Tuning a nanobody against Paracoccus Immunity protein 8

The target is Immunity protein 8 from Paracoccus: MRASIKSLDIEGLDDPEAWPEDIEYFAALIVMTIGPDYEDAGEFFSCTVCSPLWFAENVLKTKRLDPSHEDIQHPPKFGRHYLFATRFNEKLIVEAVRHWVTSQEGVDWQDLAVRLSRNLAWEFEDYREYVEAPQ

The starting nanobody, numbered sequentially like the target: QVQLVESGGGLVQAGGSLRLSCTASGYSGPFNLMAWYRQAPGKERELVAAIWTLGITRYADSVKGRFTISRDNTKNTVSLQMDSLKPEDTAVYYCNAIVIDLATNERYYFWGQGTQVTVSS

Predicted complex (target, then binder):
């Protein structure tokens, strides 16, 4: 069983063809419908595409800790479901995602979806109930 | 506090139509994903339809061609147009919305209280 992308959008841009203001400092959400290549239907998959500069500043560096304890402010973290590009280039990003997705094979849909989940967030995986942050 | 409020449920004859609406309050930005789920008595809650911010949609096979999901991002509203209703569409319908934080890749979800849809034969 082979995967195919049924639909793909890059969200976080007002115009899908617009470039980010800073081509080397960006993050966006890639949302897709992916299913077996012999069907029209699919399930949702997503990932965050971002630059290493954006990732370092927004994921690895916390801005809410005491500045006098900088080593505590930058704890190591696992990153899941990120696609890295040094610069924003929509065509190259879409090509990289399509190439990887279409290279995946499984014995059935469950196996294929688990394989896709190695890089992509599968539908509603990792749900958390919203809790307002303490003030 | 974020609240999702459903409306438009009720009793309808088979072959009829209803339009469900869900409006969010207490959240200023658009949700990444909005959806309708349903749960009939004694059954598991199931996805009916879902729609991403820019309009990518997914439908359950059982409703494809009969139901249409849409959203208005300026009003934080999602709607479900239900046509050609069947008795097996009888369920409580729940509004669901998801926010994705790109810096953590965490997915925060919100649920409405549900609205009853009853389709009589």
């Amino acid at each position: 069983m082979r995967a195919s992308i049924k639909s793909l959008d890059i969200e976080g841009l007002d115009d899908p063809e617009a470039w980010p203001e800073d081509i080397e400092y960006f993050a966006a959400l890639i949302v897709m419908t992916i299913g077996p290549d012999y069907e029209d239907a699919g399930e949702f998959f997503s990932c965050t595409v971002c630059s290493p500069l954006w990732f370092a500043e927004n994921v690895l560096k916390t801005k809410r800790l005491d500045p006098s304890h900088e080593d505590i402010q930058h704890p190591p973290k696992f990153g899941r479901h990120y696609l890295f590009a040094t610069r924003f280039n929509e065509k190259l990003i879409v090509e990289a995602v399509r190439h990887w997705v279409t290279s995946q094979e499984g014995v059935d849909w469950q196996d294929l979806a688990v394989r896709l989940s190695r890089n992509l967030a599968w539908e509603f995986e990792d749900y958390r109930e919203y809790v307002e942050a303490p003030q | 506090q974020v609240q999702l409020v459903e409306s438009g449920g009720g009793l309808v004859q088979a072959g009829g139509s209803l339009r469900l609406s869900c409006t969010a309050s207490g959240y200023s930005g658009p949700f990444n994903l909005m959806a309708w789920y349903r749960q009939a008595p004694g059954k598991e809650r199931e996805l009916v339809a879902a729609i991403w911010t820019l309009g990518i949609t997914r439908y359950a096979d059982s409703v494809k061609g009969r139901f249409t999901i849409s959203r208005d991002n300026t009003k934080n509203t999602v709607s479900l147009q239900m046509d050609s209703l069947k008795p097996e569409d009888t369920a409580v319908y729940y509004c669901n919305a998801i926010v994705i934080d790109l810096a953590t890749n965490e997915r925060y979800y919100f649920w409405g209280q549900g609205t009853q849809v009853t389709v009589s034969s």

All structures and binding effects here are computed predictions, not measurements.

1. L33P+T53A+Y108V+Y109W sharply reduces predicted binding. In the starting binder, Leu33 rests on target Phe44, Thr53 hydrogen-bonds to target Glu11, and Tyr108 and Tyr109 lie against the target's Tyr127, Arg128 and Tyr130. The variant has no reliable placement, and the loss cannot be assigned to one mutation.

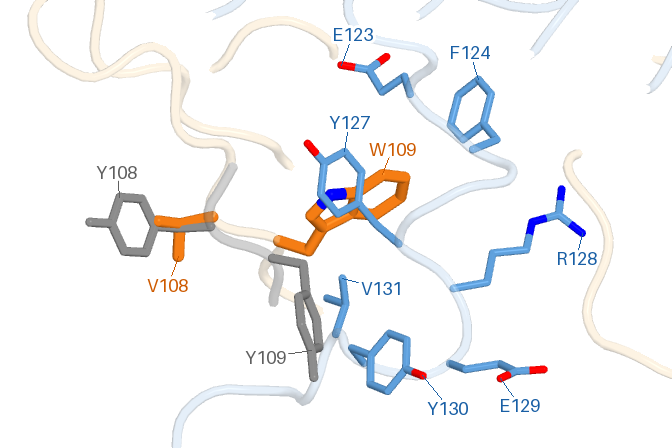
Y109W and Y108V near target Tyr127, Arg128 and Tyr130, with old side chains gray, new ones orange and target residues blue. Dashes in these pictures mark polar contacts in a single prediction; the text goes by what most predictions agree on, which may be fewer bonds.

2. With L33I+L102F+A103F+N105D, predicted affinity is far lower. The binder's CDR3 originally sets Leu102 against target Leu29 and Trp54, while Asn105 hydrogen-bonds to target Thr48 and the backbone of Arg80 and His81. Added bulk or a misplaced charge could disturb this fit, but no dependable complex emerges to show it.

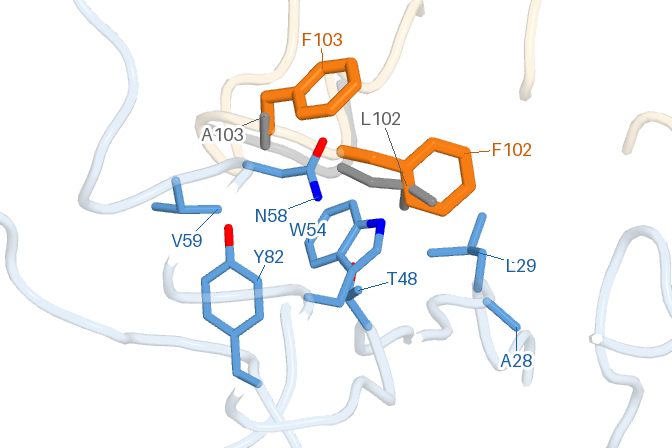
L102F and A103F beside target Leu29, Trp54 and Tyr82.

3. L54I+A103D+E106L+R107S is much less likely to bind, by the model. It removes the side chains behind binder Glu106's salt bridge to target Arg128 and binder Arg107's hydrogen bond to target Ser46. Those losses may matter, though the variant's position is too uncertain to tell.

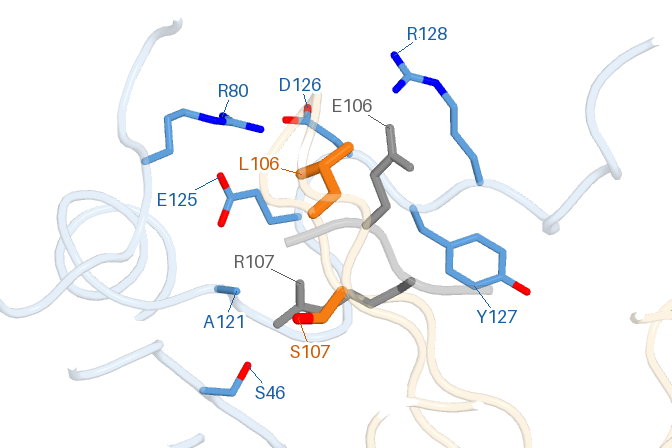
R107S and E106L near target Ser46 and Arg128.

4. I56L+I98P also brings a steep fall in predicted affinity, with no clear docking position. Binder Ile56 had covered the target's Ser7–Asp9 strand and Val31, and Ile98 had touched target Tyr127. Leucine branches differently and proline restricts the backbone, so either might be responsible.

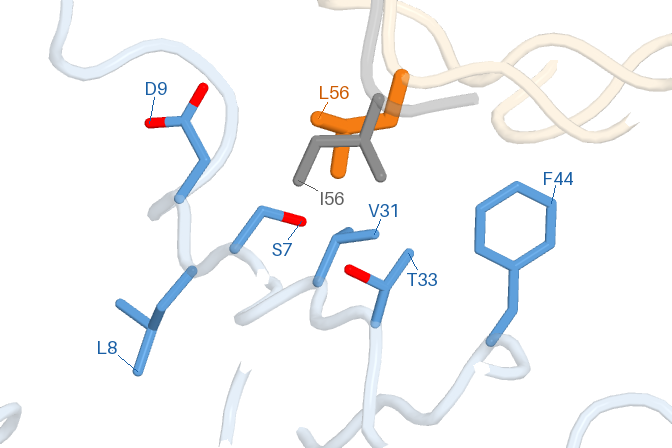
I56L against target Ser7, Leu8, Asp9 and Val31.

5. I98V+N105Q improves predicted binding and becomes the best design so far. In CDR3, Val98 gives up steady contact with the target. The longer Gln105 keeps the hydrogen bond to target Thr48 and trades those to the Arg80 and His81 backbone for one to Tyr82. That reach may help, but neither mutation is tested alone.

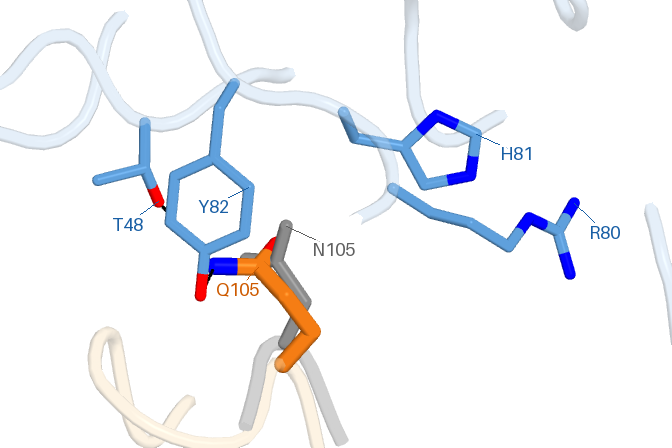
N105Q among target Thr48, Arg80, His81 and Tyr82.

6. After W52R+L54F, predicted binding is greatly reduced and the model cannot place the nanobody with confidence. In CDR2, Trp52 had packed against target Val31 and Phe44, and Leu54 against target Asp9 and Glu11. A long, charged arginine may suit that hydrophobic patch poorly, and phenylalanine offers the acidic pair no complementary charge.

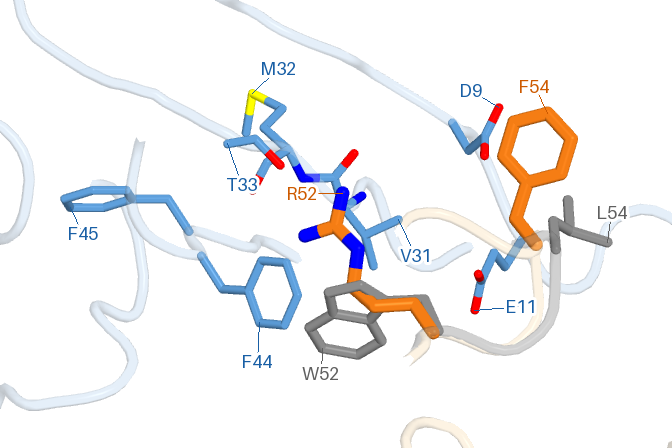
L54F and W52R, overlaid on the earlier design's pose, near target Asp9, Glu11, Val31 and Phe44.

7. N32D+Y109R leaves predicted binding essentially unchanged and is not kept. Binder residue 32, in CDR1, only grazes target Glu11 and Leu29 in either form. Where Tyr109 brushed target Val131, Arg109 lies against Tyr127 and Glu129 and pairs its backbone with Arg128 and Tyr130. These extra contacts bring no evident benefit.

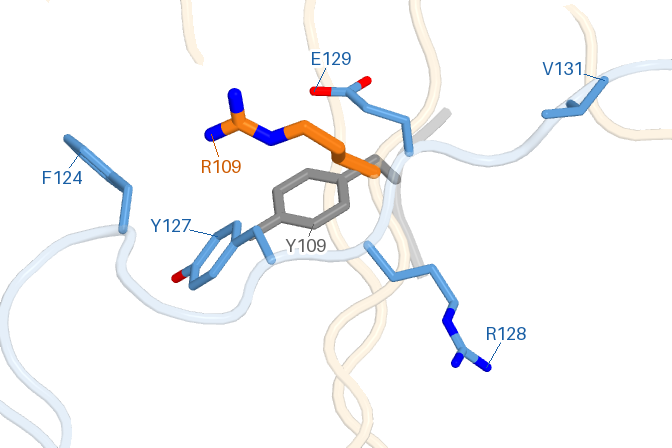
Y109R beside target Tyr127, Arg128, Glu129 and Val131.

8. L54A lowers predicted affinity. The binder's Ala54 still touches target Asp9 and keeps the backbone hydrogen bond to Glu11, but no longer packs against Glu11. This single mutation suggests that position 54 needs enough side chain to cover the strand.

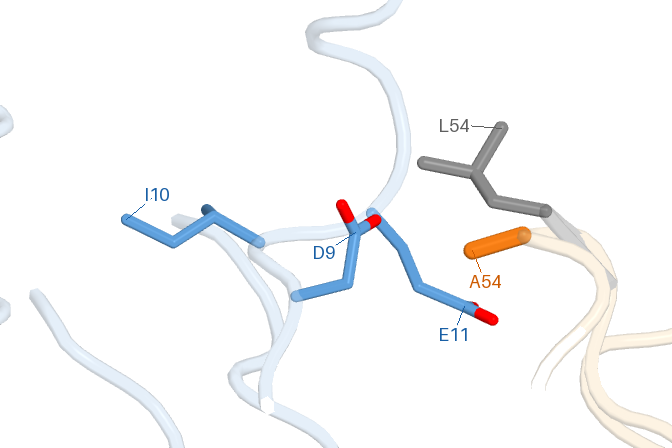
L54A over target Asp9, Ile10 and Glu11.

9. Predicted affinity is higher with R58D, making it the best design so far. Binder Arg58 had a salt bridge to target Glu123 and touched Glu43, Phe44 and Phe124; Asp58 touches only Phe44. Meanwhile, binder Thr53 and Leu54 reach target Pro16. Since the salt bridge proves dispensable, the shorter side chain may be letting CDR2 settle more comfortably.

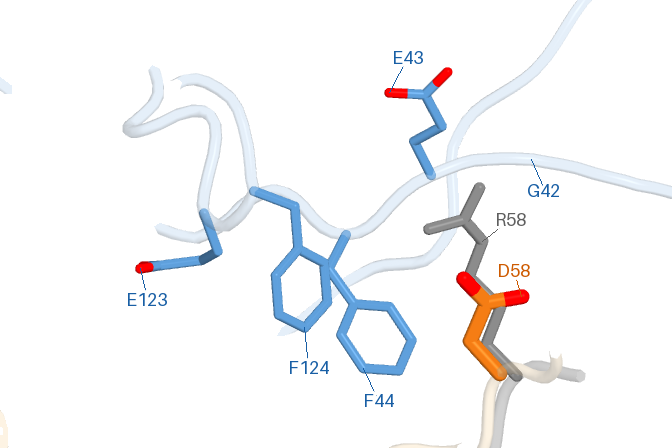
R58D near target Glu43, Phe44, Glu123 and Phe124.

10. W52S+T53R+L54K+L102Y is more likely to bind, by the model, and is carried forward. Binder Arg53 hydrogen-bonds to the backbone of target Leu13 and Asp14, while Lys54 bonds to the Ile10 backbone and forms a salt bridge with Glu17. Positive side chains plausibly suit this acidic stretch. The small Ser52 retains only target Phe44 of tryptophan's partners. Tyr102 keeps target Leu13, Leu29 and the backbone bond to Tyr82, but loses Ala27, Ala28 and Thr48. This round cannot divide the credit.

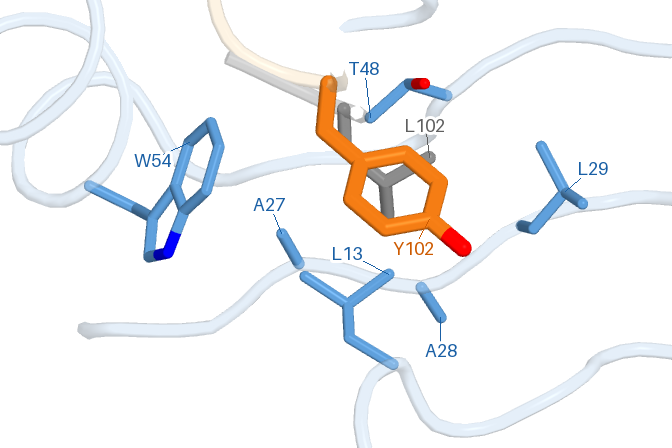
L102Y beside target Leu13, Ala27, Leu29 and Thr48.

11. D58R+A103P reduces predicted binding by a wide margin. The restored Arg58 forms a salt bridge with target Glu43 and meets Phe124 and Tyr127, but the nanobody shifts. Binder Ser52 leaves target Phe44, Leu33 leaves Glu123, and Ala35 leaves Phe124. Pro103 preserves the backbone bond to target Tyr82. Round 9 makes arginine the likelier cause, though proline may contribute.

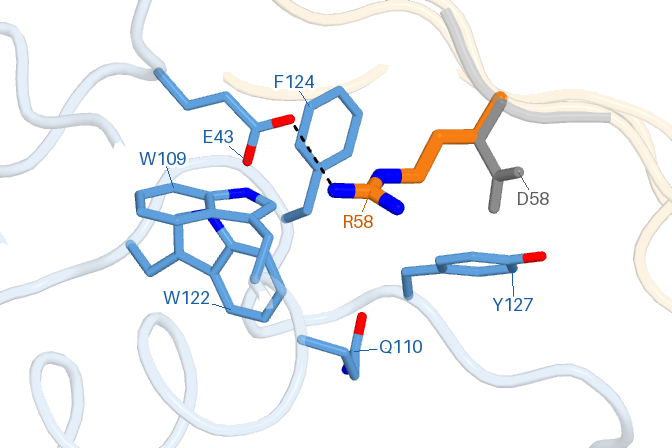
D58R near target Glu43, Phe124 and Tyr127, with the old binder overlaid on the new pose.

12. For L33V+Y102W, predicted affinity is much lower. The binder's shorter Val33 holds target Phe44 but loses Glu123 and Phe124. Trp102 gives up target Leu13, picks up Ala27 and moves its backbone bond from Tyr82 to Thr48. Binder Lys54 also loses its salt bridge to target Glu17, so the size changes may unsettle the wider interface.

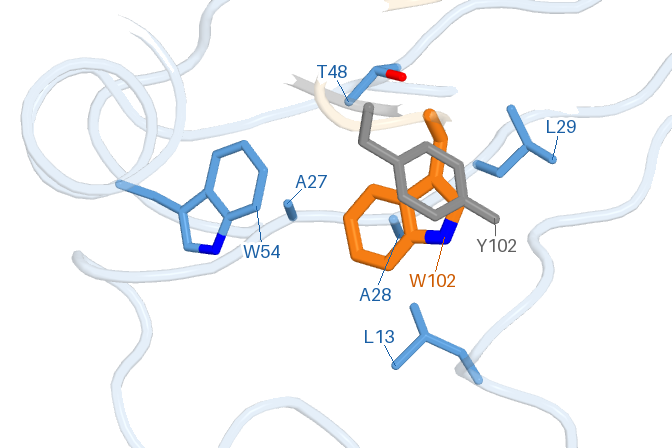
Y102W among target Leu13, Ala27, Leu29 and Thr48.

13. Y109H makes no clear difference to predicted binding and is set aside. Binder Tyr109 only skims the target's Val131–Ala133 tail, whereas histidine packs against Phe124 and Tyr127. As in round 7, closer contact here yields no apparent gain.

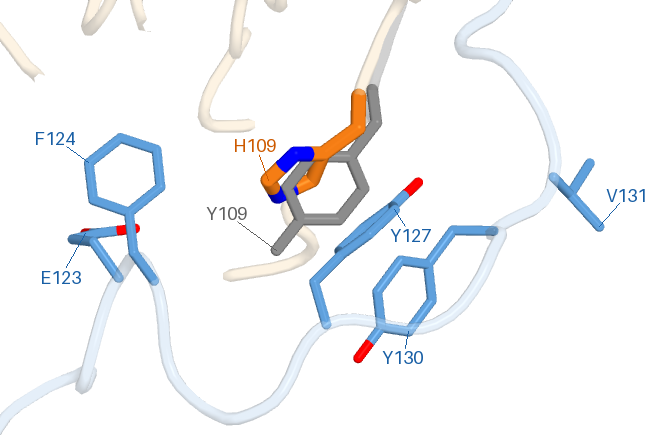
Y109H near target Phe124, Tyr127 and Val131.

14. With Y108S, predicted binding stays about level, so the tyrosine remains. Binder Tyr108 rests on target Pro134, while serine finds no lasting partner. That contact with the target's tail appears to contribute little.

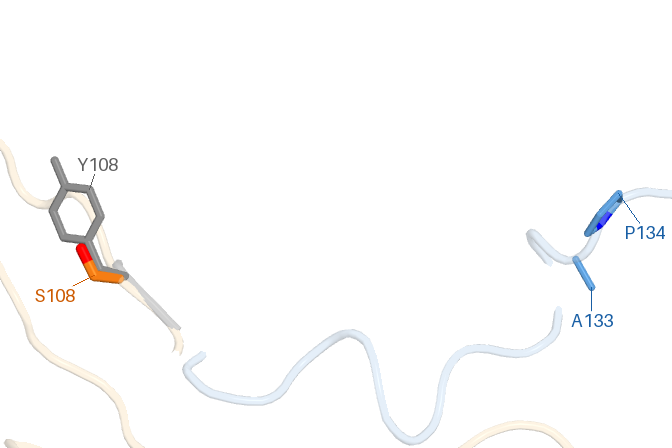
Y108S next to target Ala133 and Pro134.

15. Predicted affinity barely moves with D58P+T104I, which is not adopted. Binder Pro58 keeps target Phe44 and adds Thr33, and residue 104 hardly touches target Tyr82 before or after. Proline's acceptability suggests that compactness matters more than negative charge at position 58.

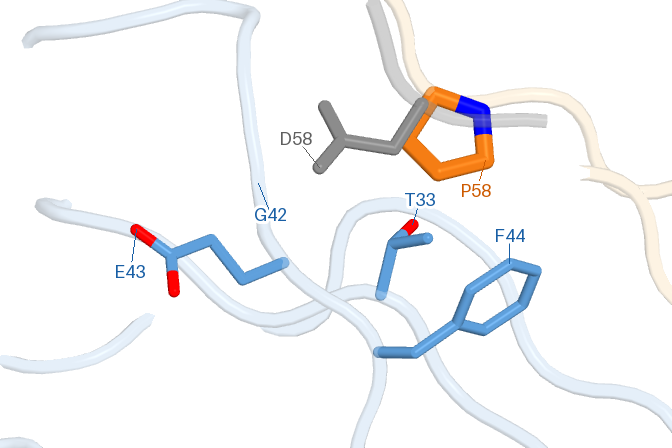
D58P beside target Thr33, Glu43 and Phe44.

16. R53T strongly reduces predicted binding. Binder Thr53 hydrogen-bonds to target Glu11, but loses arginine's packing on Pro16 and its bonds to the Leu13 and Asp14 backbone. Neighboring Lys54 also loses its packing on target Glu11 and Pro16 and its salt bridge to Glu17. Arg53 thus matters in its own right in this design, probably by anchoring CDR2 on the acidic loop.

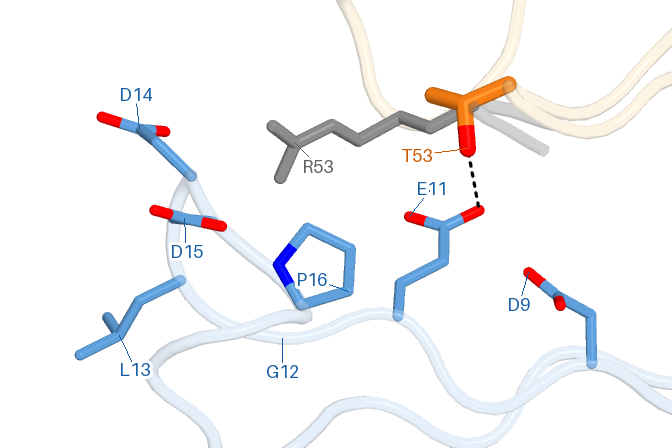
R53T against target Glu11, Leu13, Asp14 and Pro16.

The best design overall comes from round 10 and carries W52S+T53R+L54K+R58D+I98V+L102Y+N105Q. Its predicted binding is greatly improved over the start, and its interface is modelled with confidence.

The final sequence: QVQLVESGGGLVQAGGSLRLSCTASGYSGPFNLMAWYRQAPGKERELVAAISRKGITDYADSVKGRFTISRDNTKNTVSLQMDSLKPEDTAVYYCNAVVIDYATQERYYFWGQGTQVTVSS

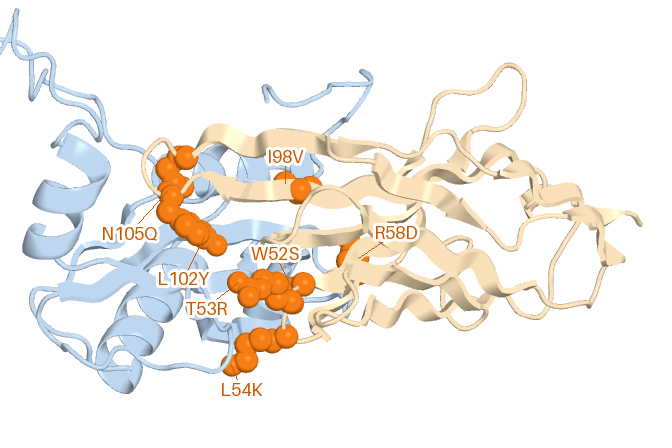
The final complex, with the target pale blue, the binder pale orange and the side chains that differ from the start as orange spheres.

For the target's acidic Asp9–Glu17 stretch, the predictions favor long, positively charged side chains in CDR2. Binder Arg53 has the most direct support, with Lys54 beside it reaching target Glu17. Avoid shortening these residues: threonine at 53 and alanine at 54 each lower predicted affinity.

Around target Phe44 and Phe124, the favored design offers a mostly hydrophobic surface built from binder Leu33, Ala35, Ala50 and Ile56, with framework Tyr37 and Leu47 helping to cover Phe124. Serine is accommodated at 52. Position 58 does best with something compact, such as aspartate or proline; arginine is disfavored despite its salt bridges.

In CDR3, the favored arrangement puts Ile100 and Tyr102 on target Leu29, the backbone of 102 and 103 against target Tyr82, and polar Gln105 and Arg107 within hydrogen-bonding reach of target Thr48 and Ser46. Tryptophan at 102, replacements for Leu33 and prolines at 98 or 103 warrant caution, though they appear only in combined mutations. Binder positions 108 and 109 tolerate change, and added contacts at 109 bring no predicted gain.